Designing a nanobody against segregation and condensation protein B

A phenylalanine at the start of a helix is the landmark of this site on segregation and condensation protein B from Campylobacterales. A loop and several lysines lie nearby. Every binding outcome described here came from computation, as did every structure, and none was measured.

The target sequence was: MNDEEINIMVLLLAISKMENNETLKDVMFQLENAGAFSLKESKKLIKELKNNKLIIDDKLSFSGIQKAKEAEKFFKI

The starting nanobody was: EVQLVESGGGLVQPGGSLRLSCAASGFTFSSAIMAWFRQAPGKEREFVAESFSERETVYGASVVGRFTMSRDDSKNTVYLQMNSLRAEDTAVYYCAAMTSSTGPNSGGYWGQGTLVTVSS

The predicted pose of the binder on its target:
Amino acid sequence: MNDEEINIMVLLLAISKMENNETLKDVMFQLENAGAFSLKESKKLIKELKNNKLIIDDKLSFSGIQKAKEAEKFFKI
Amino acid sequence: EVQLVESGGGLVQPGGSLRLSCAASGFTFSSAIMAWFRQAPGKEREFVAESFSERETVYGASVVGRFTMSRDDSKNTVYLQMNSLRAEDTAVYYCAAMTSSTGPNSGGYWGQGTLVTVSS
């Protein structure tokens, strides 16, 4: 599994934990501030997630939620 | 009030076919994301299929090539055509929906399910 695949899982997991008053921009800033990856990387990955229909209307689709659950299991060993 | 009512479940032999329906009301159907999930006894709910529009559908790996999801926006109904059924397809099948007003972590709206039993 390469770094991009790991970053996608981290991003999906972070989006799945969004509160109703947060935006995708808030999540991207949080990830950069935590040292996960840059805003530039987040923007690239968001575009890919939208292209693959894992994000619709700035929310996870059912497929997006499923992928986030898989990421959660991956990181919790 | 949002309602999702599944129907069409029943007993079927391995290799057989079954068609499920889900009648939806209480939201703008044409803009909604619709999905099918299933839950076998003692297992977690499993993603089956998701329809973004009448022409755009994604399938879970375990059902790809055997199941076909479709939607009829004029009837506010989604369908799941299940072919080449196997014993492992035995589960309660749930219809689910997300609308434009659905919050990011609300989980969407869910029907009560319809039981499909695949047994000889």

Residues are numbered sequentially along each chain, without an antibody numbering scheme. At the start, the binder's Ile33, Ala35, Phe37, Glu50, Ala96 and Met98 surrounded that phenylalanine, the target's Phe62. Mutations always refer to the binder, and each variant was compared with the template, meaning the best design so far.

The first variant combined A96G and T102G in CDR3, and predicted binding was reduced. Ala96 had rested against the target's Phe62, which glycine only grazed, while position 102 kept its backbone hydrogen bond to the target's Lys59. Losing the alanine methyl or loosening the loop could have been responsible.

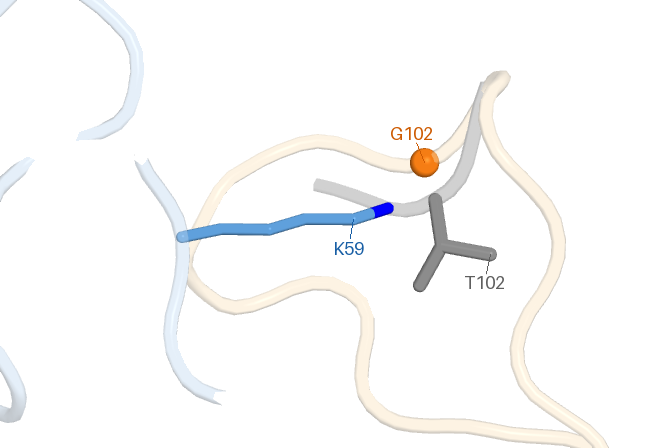
T102G is shown beside the target's Lys59, with the old side chain gray, the new one orange and target residues blue. Throughout, dashed lines are the polar contacts of just the one model drawn; the text follows the consensus of the predictions, so the two can differ.

With G103P in CDR3, computed binding went up. Proline, like glycine, only brushed the target's Asn20 and Lys59. However, the binder's Pro104 now lay against Lys59, and its Asn105 gained a hydrogen bond to the target's Ile15 backbone. Proline restricts the backbone and may have steadied the loop. This variant became the template.

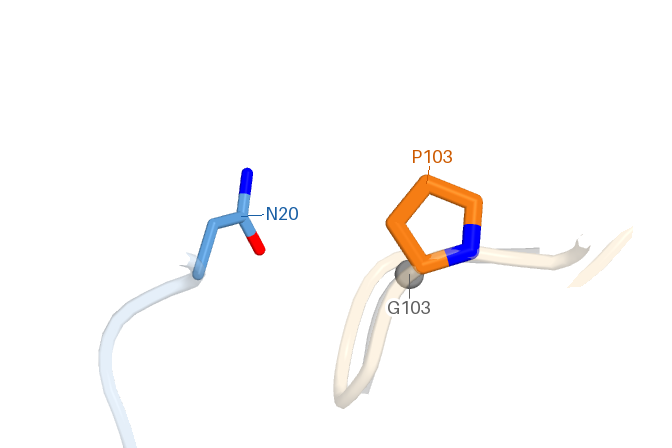
G103P is shown with the target's Asn20.

A97V with S101W left predicted binding essentially unchanged. These CDR3 positions skimmed the target's Phe62 and Lys59, respectively, both before and after, so the added bulk apparently found nothing to fill. Neither mutation was kept.

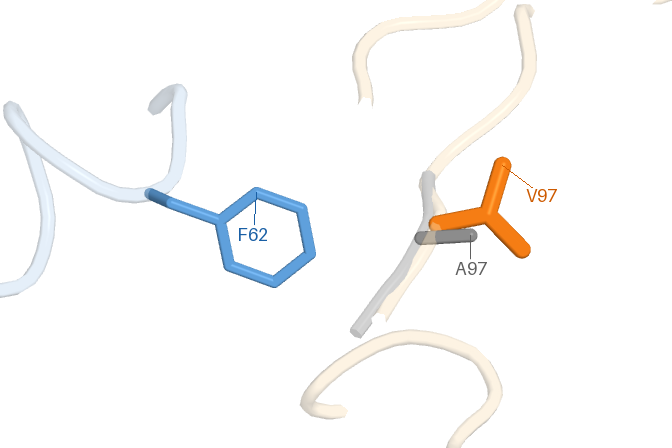
A97V is shown near the target's Phe62.

Pairing F52L in CDR2 with P103H in CDR3 reduced predicted binding. Leucine still met the target's Lys53 and Ile56, and histidine reached its Asn20. But the contacts gained with Pro103 disappeared, as did the backbone hydrogen bond from the binder's Thr99 to Lys59. That fits a role for proline in shaping the loop, although the smaller leucine may also have mattered.

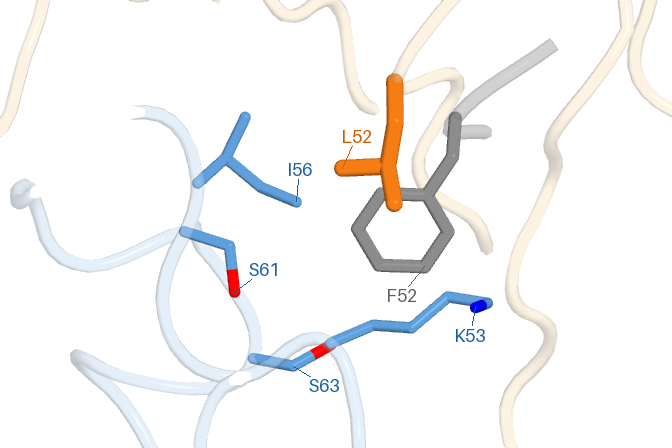
F52L is shown among the target's Lys53, Ile56, Ser61 and Ser63.

Computed binding fell steeply with A35D in CDR1 and M98H in CDR3, and the binder could not be placed reliably. Ala35 and Met98 had both given the target's Phe62 a nonpolar surface. Burying a charge or a polar ring there would probably be costly.

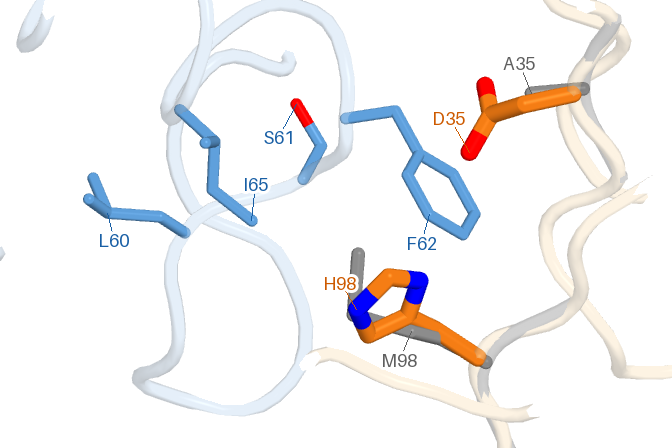
A35D and M98H are laid onto the template's pose around the target's Ser61, Phe62 and Ile65.

I33N in CDR1, together with M98F, also greatly reduced predicted binding. Asparagine gave up isoleucine's close fit against the target's Ser61 and Phe62. Phenylalanine kept methionine's partners and added the target's Ile65, but the binder's Thr99 and Asn105 lost hydrogen bonds to Lys59 and Ile15, respectively. The rigid ring may have displaced CDR3.

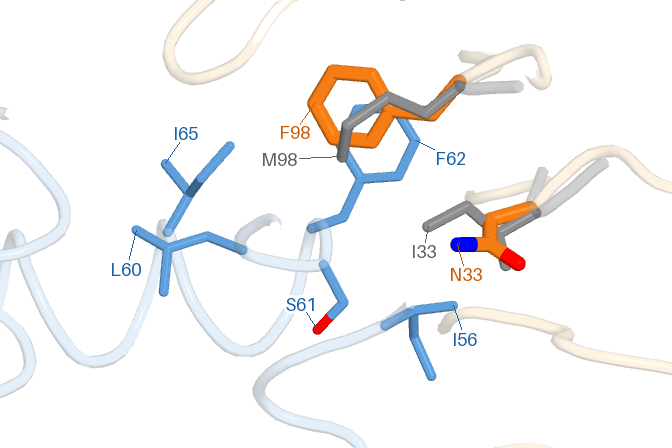
I33N and M98F are shown with the target's Ile56, Ser61, Phe62 and Ile65.

When F52E was combined with S101D, computed binding went down sharply. Glu52 stayed against the target's Lys53 and Ile56 and formed a salt bridge with the lysine. Asp101 had no lasting partner, and the binder's Pro104 left Lys59. An exposed salt bridge may be poor compensation for an aromatic face, though the aspartate could share the blame.

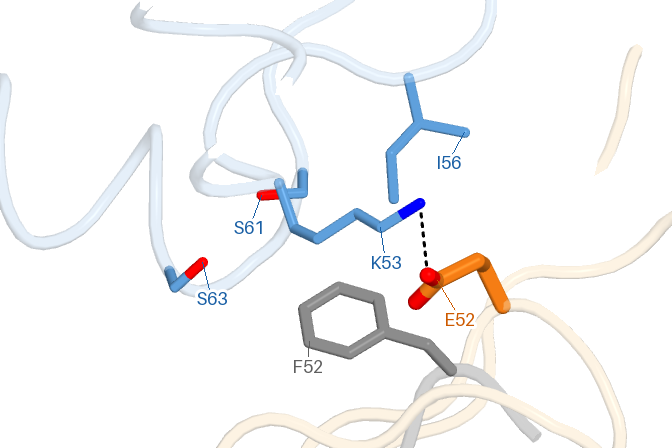
F52E is shown with the target's Lys53, Ile56, Ser61 and Ser63.

E50Q alone, in CDR2, greatly reduced predicted binding. Glu50 had hydrogen-bonded to the backbone of the target's Phe62 and Ser63 and to the Ser63 side chain. Glutamine kept those partners and added bonds to Ser61 and the Lys53 backbone, although CDR3 lost contacts with Lys59 and Met18. The charge probably mattered, since backbone NH groups at the start of a helix favor a carboxylate over a neutral amide.

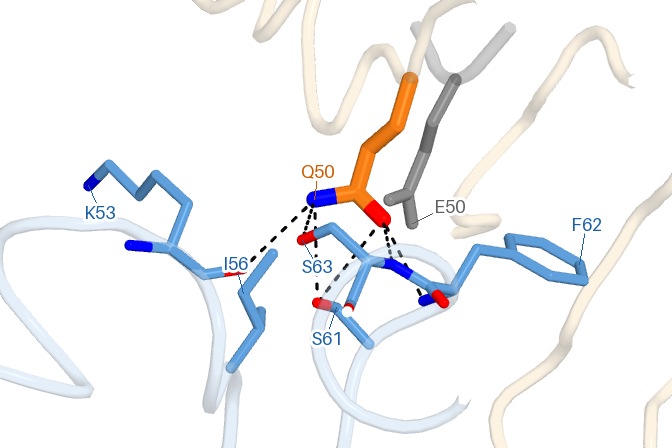
E50Q is shown with the target's Lys53, Ser61, Phe62 and Ser63.

I33N returned alongside R55T in CDR2, and predicted binding was improved. Asn33 again traded isoleucine's close fit for glancing contact with the target's Ile56 and Phe62, and position 55 had no consistent partner before or after. The contacts did not explain the gain, but the result made M98F the likelier cause of the earlier loss with I33N. Both mutations entered the template.

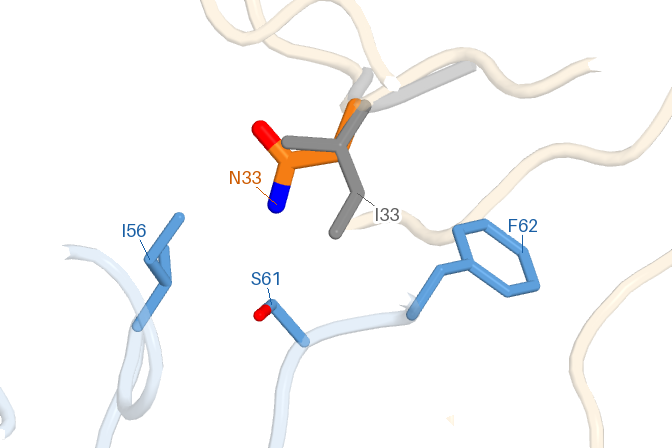
I33N is shown beside the target's Ile56, Ser61 and Phe62.

A35V with V58T, in CDR2, brought a large drop in computed binding. Position 35 still touched the target's Phe62, and position 58 still grazed its Ser63, so the contacts offered no explanation. Branched valine may have crowded the ring, but it was not tried alone.

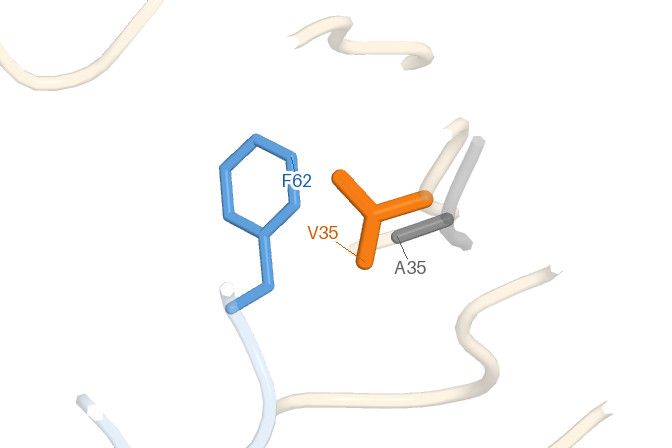
A35V is shown against the target's Phe62.

Predicted binding held about level with E56D in CDR2. The shorter aspartate kept the salt bridge to the target's Lys53 but no longer lay along its side chain, which suggested some freedom here. The template kept glutamate.

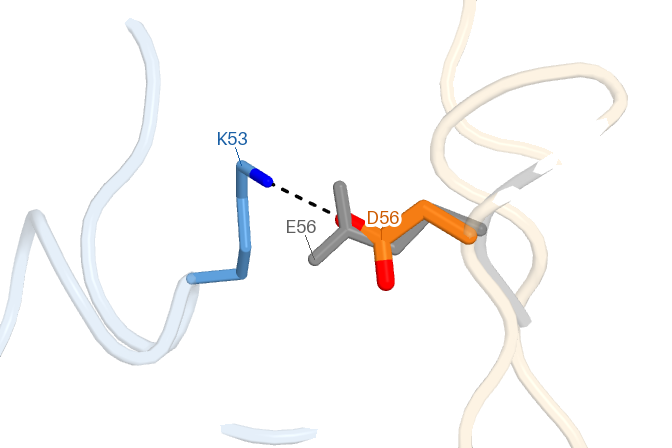
E56D is shown with the target's Lys53.

Computed binding went up with E56Y and T57Q, both in CDR2. Tyrosine gave up the salt bridge but lay against the target's Lys53, whose hydrocarbon stem and charged tip can both suit an aromatic ring. Position 57 still had no regular partner, while the binder's Asn33 settled against the target's Ile56. Neither mutation could be credited separately, and both were carried forward.

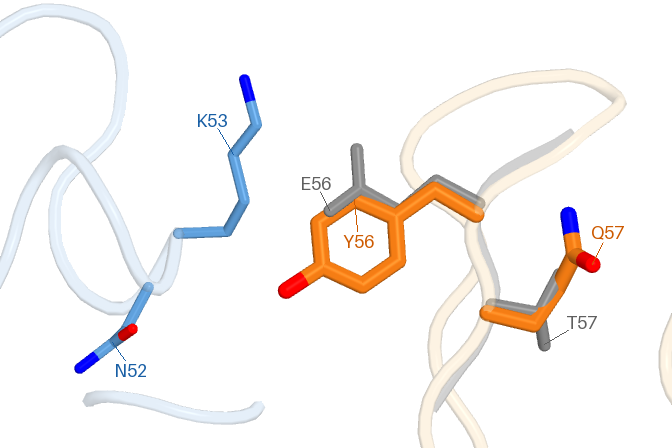
E56Y and T57Q are shown near the target's Asn52 and Lys53.

A35K with G107S, in CDR3, greatly reduced predicted binding and left no trustworthy model of the complex. Ala35 had sat against the target's Phe62, and Gly107 had just reached it. Lysine was probably too long and too charged for that space, although serine could also have strained the loop.

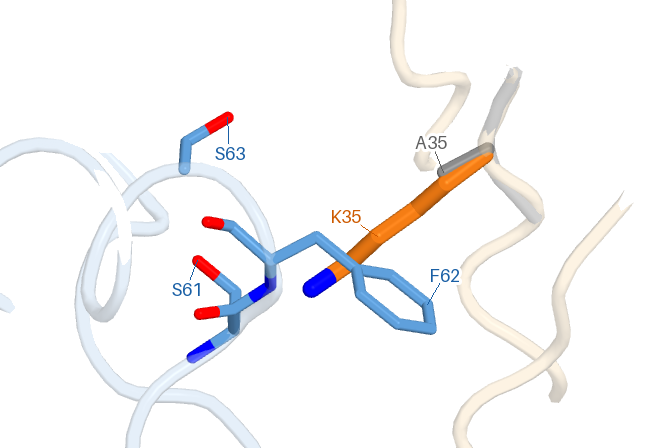
A35K is laid onto the template's pose by the target's Ser61, Phe62 and Ser63.

For E50I with Y56W, computed binding went down steeply, and the binder's position became uncertain. Isoleucine could not supply Glu50's hydrogen bonds to the target's Phe62 and Ser63. Tryptophan's own effect beside the target's Lys53 could not be separated out.

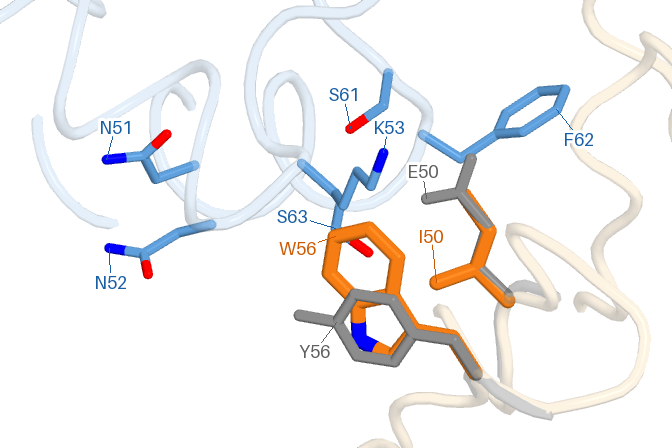
E50I and Y56W are laid onto the template's pose near the target's Lys53, Phe62 and Ser63.

Combining E50I with A96V likewise reduced predicted binding severely, with no dependable placement. Valine may have crowded the target's Phe62 where alanine had fitted, but the common thread with E50Q and the preceding variant was loss of the carboxylate.

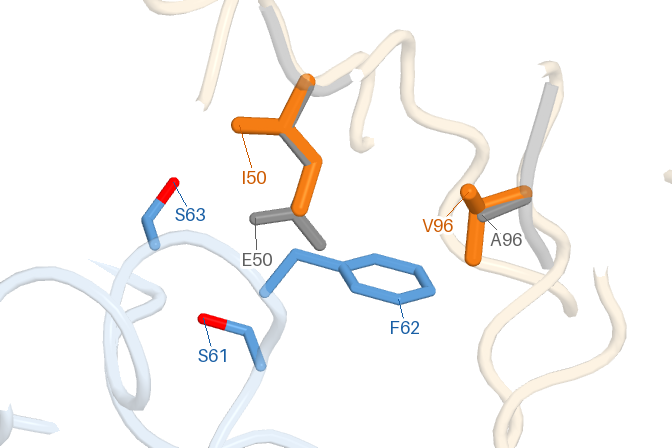
E50I and A96V are laid onto the template's pose around the target's Ser61, Phe62 and Ser63.

Y56F made no appreciable difference to computed binding. Phenylalanine lay against the target's Lys53 as tyrosine had, so the hydroxyl appeared dispensable. The template retained tyrosine.

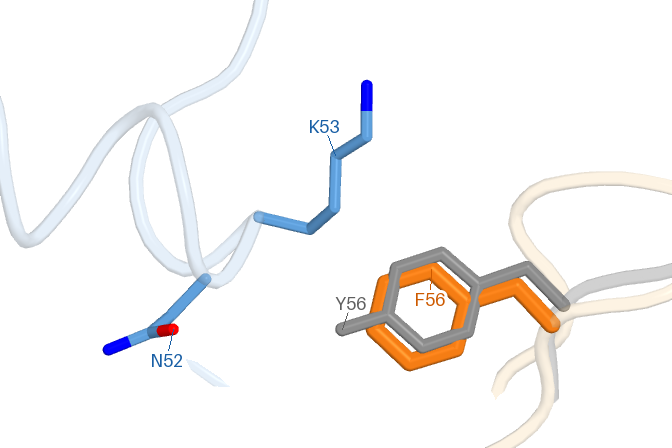
Y56F is shown beside the target's Asn52 and Lys53.

With T99D and S100A in CDR3, predicted binding was again about unchanged. Position 99 kept its hydrogen bond to the target's Lys59, and Ala100 formed one to Asp57, which serine had only brushed. Both bonds used the binder's backbone, which may explain the tolerance. Neither mutation was adopted.

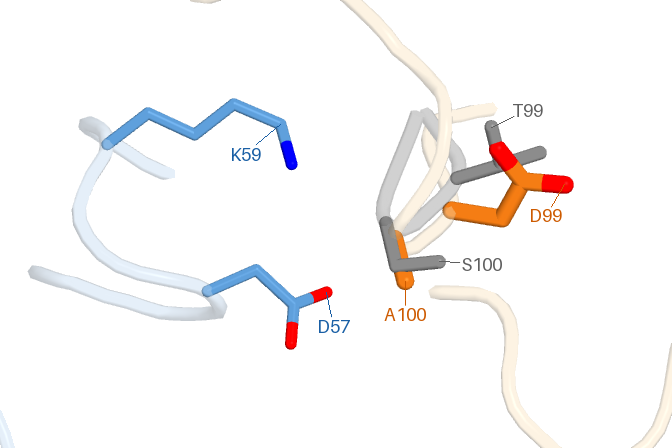
T99D and S100A are shown with the target's Asp57 and Lys59.

A96N with S100G sent computed binding far down, and no convincing complex emerged. Asparagine put a larger, polar group where alanine had met the target's Phe62. Glycine, replacing a serine at the edge of the target's Asp57 and Lys59, may also have loosened CDR3.

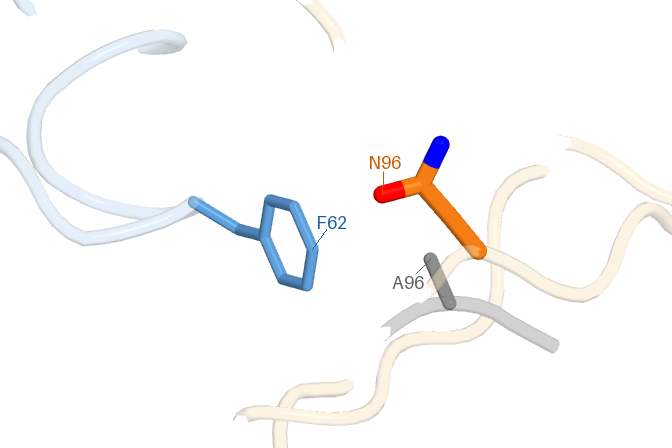
A96N is laid out beside the target's Phe62.

The best design was therefore the template carrying I33N, R55T, E56Y, T57Q and G103P. Its predicted binding was greatly improved over the start, and its interface was modelled with confidence.

Its sequence was: EVQLVESGGGLVQPGGSLRLSCAASGFTFSSANMAWFRQAPGKEREFVAESFSETYQVYGASVVGRFTMSRDDSKNTVYLQMNSLRAEDTAVYYCAAMTSSTPPNSGGYWGQGTLVTVSS

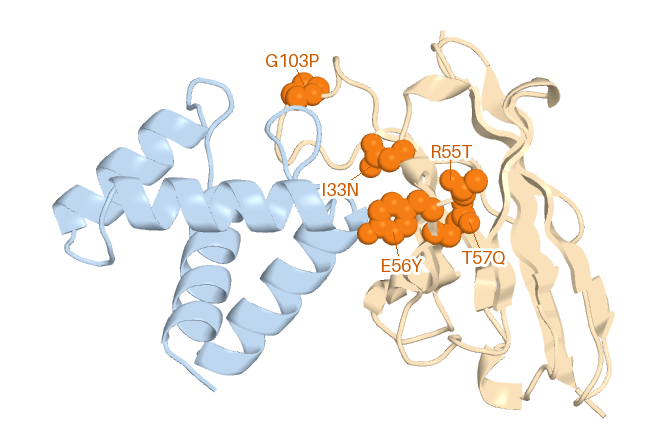
The final complex is shown with the target pale blue, the binder pale orange and side chains that differ from the start as orange spheres.

For this target, the predictions favor a nonpolar pocket around Phe62, built from the binder's small Ala35 and Ala96, flexible Met98, and framework Phe37 and Phe47. Every variant altering position 35, 96 or 98 lost predicted binding, though each carried another mutation. They also favor glutamate at binder position 50, bonding to the target's Phe62 and Ser63, where even glutamine was a poor substitute.

The target's Lys53 and Ile56 appear to suit phenylalanine at binder position 52, with tyrosine or phenylalanine at 56 alongside the lysine. In CDR3, the predictions favor proline at 103, with the backbone at 99 and 102 bonding to the target's Lys59, and Asn105 bonding to its Ile15, Ser16 and Met18 backbone. They argue against removing the charge at 50, putting bulk or polarity at 35, 96 or 98, and assuming that an extra hydrogen bond or salt bridge makes a better design.